The binder covers a patch on kelch-like protein 7 (isoform X1, from Syngnathinae) where a hydrophobic stretch of helix runs into a methionine-bearing loop, bordered by a short strand and the polar end of another helix.

Target sequence: MASRSKTDDVEDGHFDSIMVGMNNLRKQGTLCDVCLVVQSKQFPAHRIVLAAASKFFKLMFTTSMLESKSYEVELRSVDPEIIELLLEFIYTSQVPADISKVQSLLEVAKQYQIKCLTKVCVKVLKKQTAASRRSGVGMV

Starting binder, a 79-residue miniprotein: SEEERKLRIAKETAEEMLEFAKQIDSPKALKNAIDQMLYLIGLAEEKYAGINPDSSFDEMREKLRKVLEKLPERLVKNQ

The two are predicted to dock like this:
Amino acid sequence: MASRSKTDDVEDGHFDSIMVGMNNLRKQGTLCDVCLVVQSKQFPAHRIVLAAASKFFKLMFTTSMLESKSYEVELRSVDPEIIELLLEFIYTSQVPADISKVQSLLEVAKQYQIKCLTKVCVKVLKKQTAASRRSGVGMV
Amino acid sequence: SEEERKLRIAKETAEEMLEFAKQIDSPKALKNAIDQMLYLIGLAEEKYAGINPDSSFDEMREKLRKVLEKLPERLVKNQ
């Protein structure tokens, strides 16, 4: 992210260290308070991280907090592969290089209202569209 | 009662889902979001069915379906 300042102890990577730790906990299934279930595949995660990243997840988990003891939350009409990429973005800011996956990820970003992911996906797709147009202009 | 308060909060949350859905401008994203919302509303309705006979969410489900049906008209008006 180009928005970070290089002044003082901000450059110590404290935020990066916290997010690396949260991602390690996620992959271990440690301290996870939700499990996203997508076509029978399970993705343990942290509600506070998902809610901070997505207004949709924030809304979903406030509904599910009504005396809910349900650990599992079924996500419908989405592919497990795309949810895995979504979680990687949320915890690491990484997006895939594969353009077809970026297009699917853009739709999920709109669905879950993850503004940063939407912006990144649009930028990637605009660059790819411009590249394809230049190749097509050659008409060879 | 505690249970009646939770039902009221669930109904208020469903109203927030409706307003959230109105902000989605992609047909595929909106359809998928509404499908997820209808599923969650069904879980809430089942959870509170034994507490209050008037725990139905039928009106909210109908409103959500209408948001999807009216998306093409909304997209034309917006741009």

At the outset, the binder's first helix lays Phe20 against the target's Lys55, Phe56, Leu59 and Gln113. From the second helix, Gln36 hydrogen-bonds to the target backbone at Glu74 and Arg76, while Ala29 rests on the target's Lys110 and Gln111. All structures and binding effects here are model predictions, and experiments might show something different.

Every substitution is in the binder, and each round starts from the working design, the best one so far.

## Round 1: E16L and Q23L

In the first helix, Glu16 packs against the target's Leu59, and Gln23 grazes its Gln113. If I had to sum up the pair's predicted effect in a word, it'd be better, and this becomes the working design.

Leu16 stays on Leu59, and Leu23 lightly touches the target's Lys55 and Gln113. The binder's Ile9, Ala10 and Leu43 gain contacts along the target's Ser64–Leu66 loop, while Met37 and Leu40 lose some packing. Leucine probably suits Leu59 better than a carboxylate does, though either substitution could be responsible.

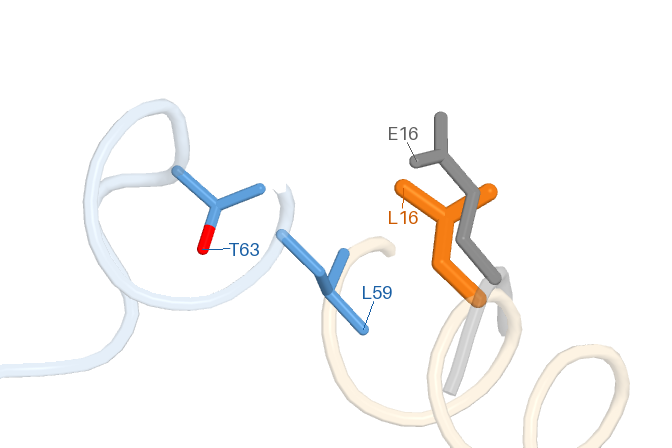
E16L beside the target's Leu59 and Thr63, with the old side chain gray, the new one orange and target residues blue. Dashes in these pictures mark polar contacts in a single prediction; the text goes by what most predictions agree on, which may be fewer bonds.

## Round 2: A29Y and Y39W

In the second helix, Ala29 sits against the target's Lys110 and Gln111, while Tyr39 hydrogen-bonds to its Glu74 and packs on Glu74 and Arg76. The predicted consequence is that binding worsens sharply, so the working design stands.

The variant has no reliable pose to inspect. Tyrosine may be too large for the alanine's space, and tryptophan lacks the hydroxyl available to Glu74.

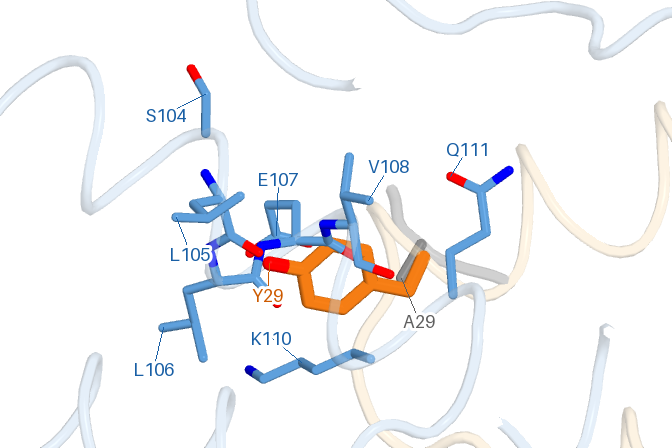
A29Y laid onto the earlier design's pose, near the target's Glu107, Lys110 and Gln111.

## Round 3: S26G and A29H

Ser26, in the loop between the first two helices, hydrogen-bonds to the target's Glu107 and touches its Lys110. Ala29 lies against Lys110 and Gln111. In the calculations, this pair is predicted to weaken binding greatly, and it is dropped.

Again the binder cannot be placed with confidence. Glycine removes a hydroxyl and may loosen the loop. Both larger residues tried at position 29 accompany large losses, which suggests a tight space, although neither is tested alone.

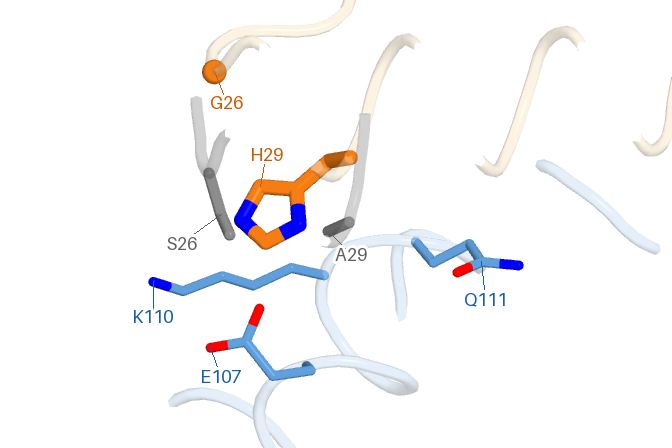
A29H and S26G near the target's Glu107, Lys110 and Gln111.

## Round 4: L43Y

Leu43, just past the second helix, packs against the target's Leu66. L43Y is a predicted loss for binding, so leucine stays.

Tyr43 packs on the target's Glu67 instead and hydrogen-bonds to it, while the binder's Ile9 loses the target's Ser64. A presumably exposed hydrogen bond, competing with water, seems a poor trade for leucine-on-leucine packing.

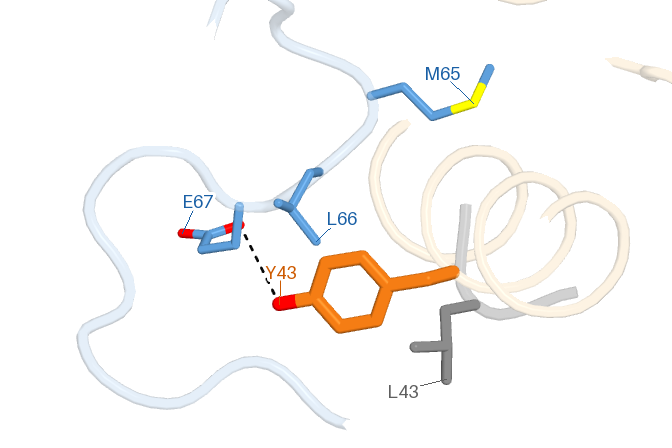
L43Y beside the target's Met65, Leu66 and Glu67.

## Round 5: K28E and D35E

On the second helix, Lys28 brushes the target's Glu107, and Asp35 brushes its Ser77. With these substitutions, modelled binding is worse, and neither is kept.

Glu35 reaches Ser77 with a hydrogen bond, but Glu28 puts a negative charge close to Glu107. That repulsion plausibly outweighs the new bond, though the two effects are not separated.

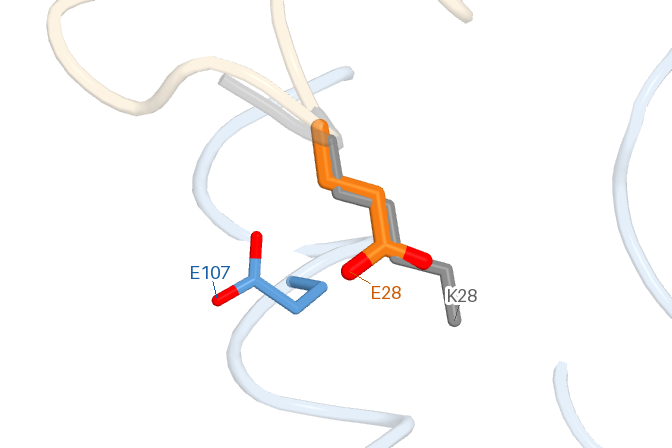
K28E next to the target's Glu107.

## Round 6: A33S

Ala33, in the second helix, makes only a glancing contact with the target's Gln111. The A33S form is predicted to perform on a par with the working design, which remains in place.

Ser33 touches Gln111 just as lightly, and the binder's Asp35 picks up a hydrogen bond to the target's Ser77. The extra hydroxyl appears to fit without contributing much.

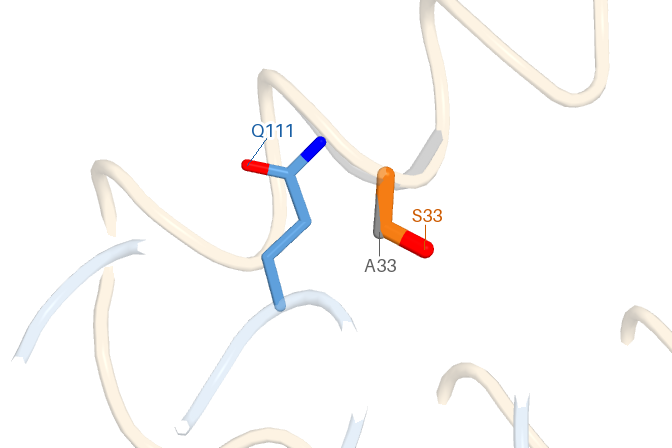
A33S next to the target's Gln111.

## Round 7: L40Y and L43V

Leu40, late in the second helix, lightly touches the target's Met60, Met65 and Leu66, and Leu43 packs on Leu66. In a word, the prediction is worse, and both leucines stay.

Tyr40 packs more fully against those same residues, Val43 still meets Leu66, and the binder's Ile41 gains the target's Met65. The contacts do not explain this loss: a fuller-looking interface need not be a better one.

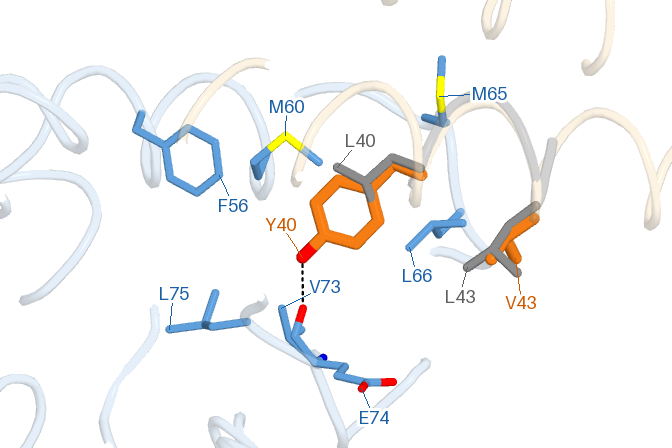
L40Y and L43V with target residues including Phe56, Met60, Met65 and Leu66.

## Round 8: F20W

Phe20 projects from the first helix among the target's Lys55, Phe56, Leu59 and Gln113. Here the computed result is that binding worsens a great deal, so phenylalanine is retained.

Trp20 keeps the same neighbours, but contacts shift elsewhere. The binder's Ile9 and Leu43 leave the target's Ser64 and Leu66, and new contacts, including a salt bridge from Asp25 to the target's Lys110, do not compensate. I suspect the larger indole disturbs the seating of the whole binder.

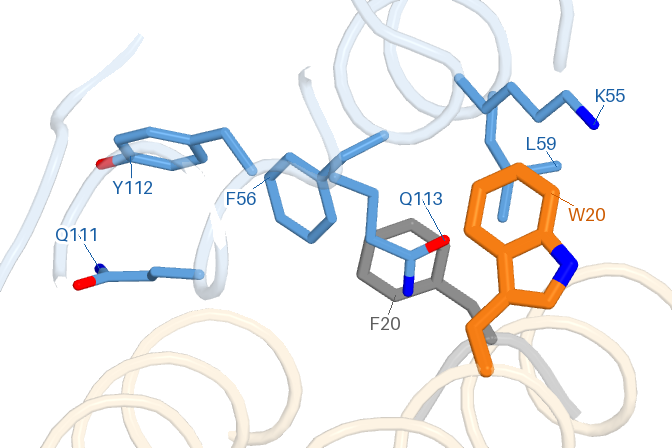
F20W among target residues including Lys55, Phe56, Leu59 and Gln113.

## Round 9: L16V and I24A

Leu16 packs on the target's Leu59, and Ile24, in the loop after the first helix, on its Gln111. The calculations predict much weaker binding, and the pair is discarded.

No dependable pose emerges. Both substitutions remove hydrophobic surface, and valine is also a poorer helix former than leucine, so the packing, the fold or both may suffer.

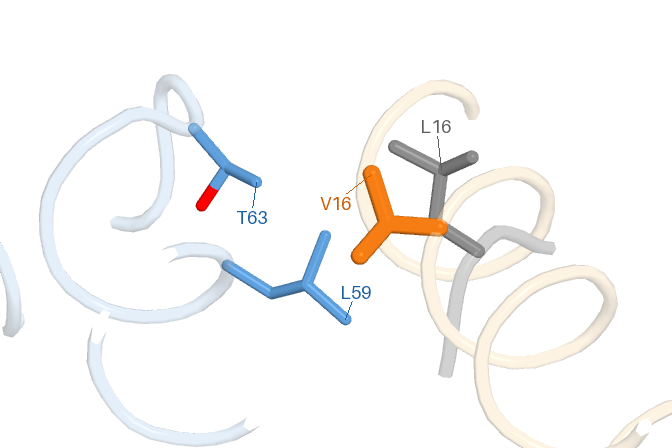
L16V near the target's Leu59 and Thr63.

## Round 10: N32L and L40S

In the second helix, Asn32 rests on the target's Ser77, and Leu40 skims its Met60, Met65 and Leu66. The combination is a large predicted loss for binding and goes no further.

Leu32 packs on the target's Ser77 and Gln111, and Ser40 hydrogen-bonds to its Glu67. The binder's Gln36 gains Met60, while Ala10 loses Met65. The swap puts a greasy side chain among polar neighbours and a small polar one by a greasy patch, and either mismatch could be costly.

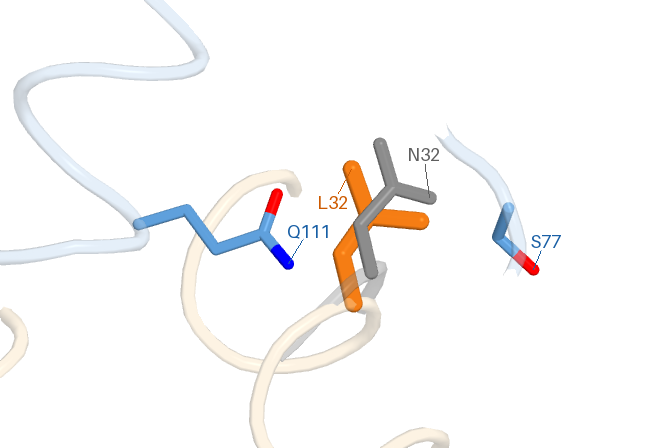
N32L beside the target's Ser77 and Gln111.

## Round 11: A10G and M17H

In the first helix, Ala10 packs on the target's Met65, and Met17 on its Leu59 and Met65. Under these substitutions, predicted binding is far worse, and the working design is unchanged.

Gly10 scarcely reaches the target. His17 packs on Phe56 and Leu59 and hydrogen-bonds to the Met60 backbone, but gives up Met65. The binder's Thr13 also loses Met65, and Phe20 loses Phe56. Uncovering Met65 probably hurts, and glycine may destabilize the helix as well.

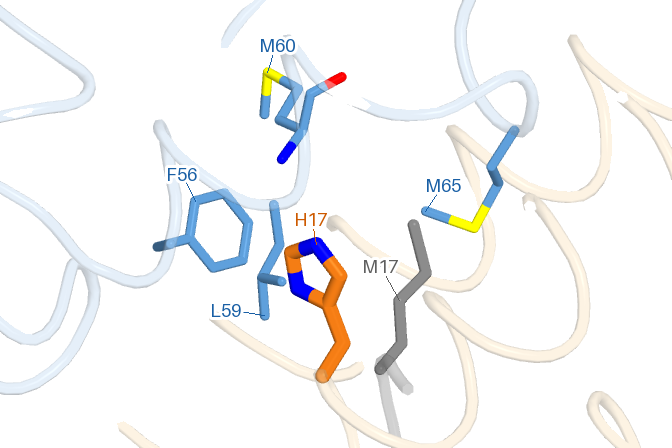
M17H among the target's Phe56, Leu59, Met60 and Met65.

## Round 12: L16F and Q36E

Leu16 lies on the target's Leu59. Gln36 packs on the target's Phe56 and Leu75 and hydrogen-bonds to its backbone at Glu74 and Arg76. This form is predicted to perform far worse than the working design and is set aside.

Phe16 still meets Leu59. Glu36 keeps Leu75 and the Arg76 bond but loses Phe56 and the Glu74 bond, and the binder's Tyr39 no longer packs on Glu74. An amide can both donate and accept hydrogen bonds, whereas a carboxylate only accepts and is expensive to bury. That is my preferred explanation, though Phe16 may contribute.

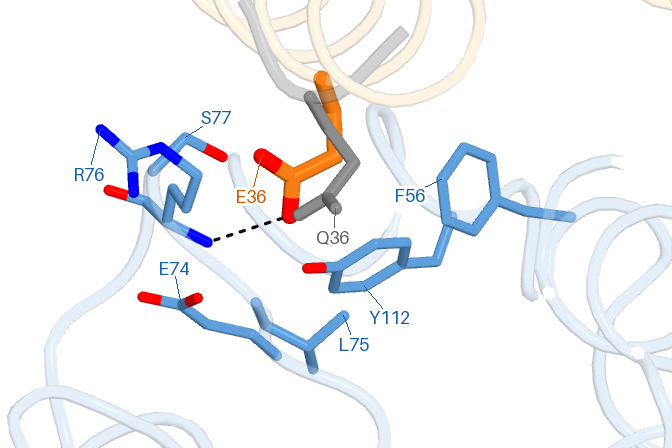
Q36E with target residues including Phe56, Glu74, Leu75 and Arg76.

## Round 13: T13W and L23Y

Along the first helix, Thr13 packs on the target's Thr63 and Met65, while Leu23 grazes its Lys55 and Gln113. The short verdict from the prediction is much worse, so neither is carried forward.

Trp13 keeps the threonine's partners, and Tyr23 only brushes Gln113. The binder's Met17 moves off the target's Met65 and onto Phe56, perhaps crowded by the tryptophan a helical turn away. The tyrosine's share is unknown.

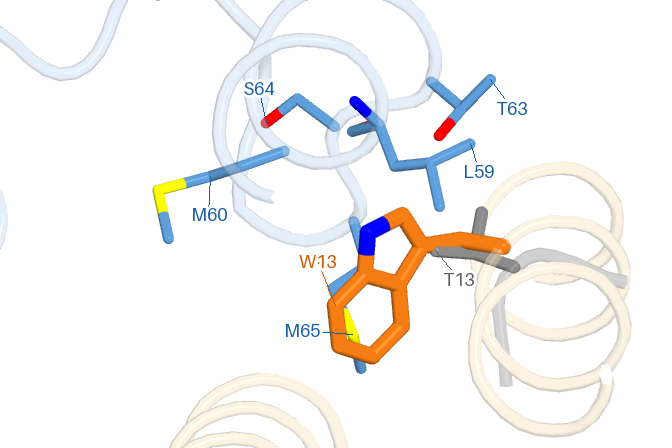
T13W near target residues including Thr63, Ser64 and Met65.

## Round 14: Q36M and L40M

Gln36 combines packing on the target's Phe56 and Leu75 with bonds to its Glu74 and Arg76 backbone, and Leu40 lightly touches its Met60, Met65 and Leu66. The modelled consequence is that binding worsens, and the pair is left behind.

Met36 packs on Phe56, Leu75 and Arg76 but forms neither backbone bond, and Met40 packs on Met60 and Leu66. The binder's Ile9 and Leu43 lose contacts too. Together with round 12, this suggests that position 36 needs the amide, although both tests include another substitution.

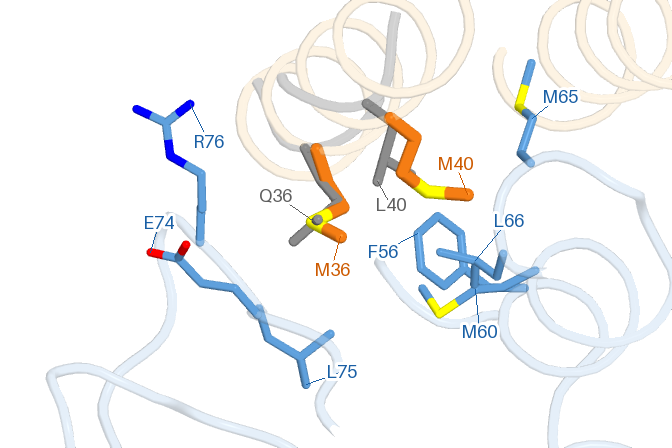
Q36M and L40M with target residues including Phe56, Met60, Glu74 and Arg76.

## Round 15: A44D and L71Y

Ala44, in the loop after the second helix, packs on the target's Met65 and Leu66. Leu71, in a later loop, has no consistent target contact. The pair is predicted to strengthen binding and becomes the working design.

Neither new residue holds a steady contact, but the pose shifts. The binder's Leu23 now packs on the target's Gln113 and makes a backbone hydrogen bond to it, and Asp25 forms a salt bridge with Lys110. Ile9, Ala10 and Leu43 lose their packing on the target's Ser64–Leu66 loop. The benefit seems to come from reseating, and I cannot assign it to either substitution.

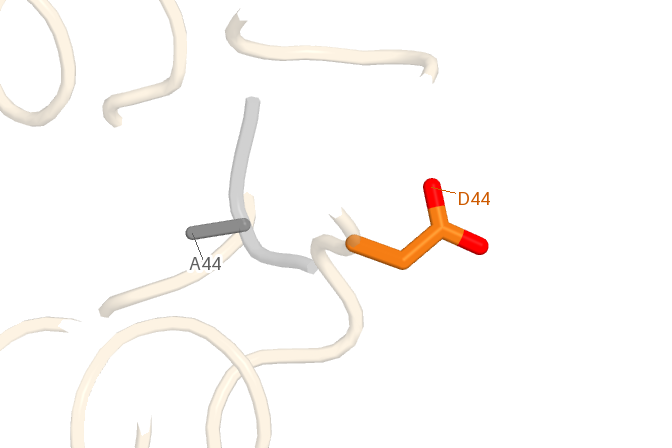
A44D, with the old binder laid onto the new pose and no target residue close enough to draw.

## Round 16: F57P

Phe57 sits in the third helix, with no lasting contact to the target. F57P is a predicted gain for binding and joins the working design.

Pro57 makes no steady contact either. Elsewhere, the binder's Ile24 packs on the target's Gln111 and the binder's Leu75 makes a backbone hydrogen bond to the target's Ser64, while the Asp25 salt bridge disappears. Proline restricts the backbone and might reposition the binder's later helices, but the contacts do not establish a mechanism.

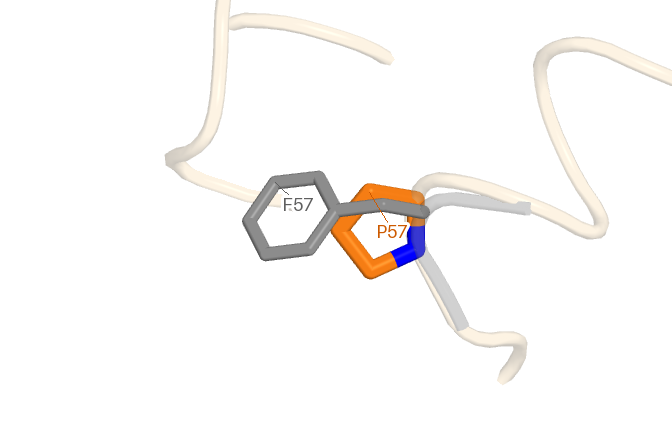
F57P, with no target residue close enough to draw.

## Round 17: N78D

Asn78, in the binder's tail, hydrogen-bonds to the target's Leu66 backbone and packs on Leu66 and Glu67. Under N78D, predicted binding is essentially unaffected, and the working design keeps asparagine.

Asp78 gives up those contacts and merely grazes the target's Ser68. Since so little changes overall, this tail interaction probably contributes little.

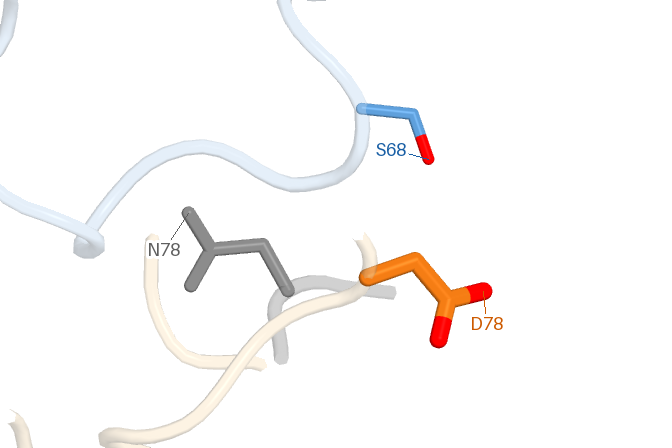
N78D near the target's Ser68, with the old binder laid onto the new pose.

## What the target wants

The best design comes from round 16 and carries E16L, Q23L, A44D, F57P and L71Y. It is predicted to bind far better than the starting binder, with a confidently modelled interface.

Final sequence: SEEERKLRIAKETAELMLEFAKLIDSPKALKNAIDQMLYLIGLDEEKYAGINPDSSPDEMREKLRKVLEKYPERLVKNQ

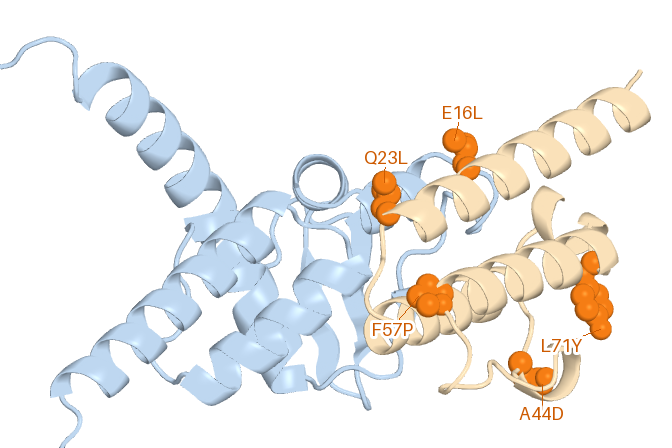
The final complex, with the target pale blue, the binder pale orange and side chains that differ from the start shown as orange spheres.

The predictions favor moderately sized hydrophobic side chains over the target's Phe56, Leu59, Met60, Met65 and Leu66. The binder supplies these through Met17, Phe20, Met37, Leu40 and Ile41, with Thr13 packing on Met65 and hydrogen-bonding to Ser64. Phenylalanine is clearly preferred to tryptophan at position 20.

Along the target's strand, they favor the amide of Gln36 for the Glu74 and Arg76 backbone, with Tyr39 bonding to Glu74. Against the target's Lys110, Gln111 and Gln113, they favor a small Ala29 and aliphatic packing from Leu23 and Ile24. Most of these preferences rest on paired substitutions and remain tentative.

The predictions argue against bulky rings at binder positions 13 and 29, a carboxylate or purely hydrophobic side chain at 36, and negative charge beside the target's Glu107. An added hydrogen bond or extra packing does not guarantee improvement, and residues with no steady target contact deserve attention, apparently because they can change how the whole binder sits.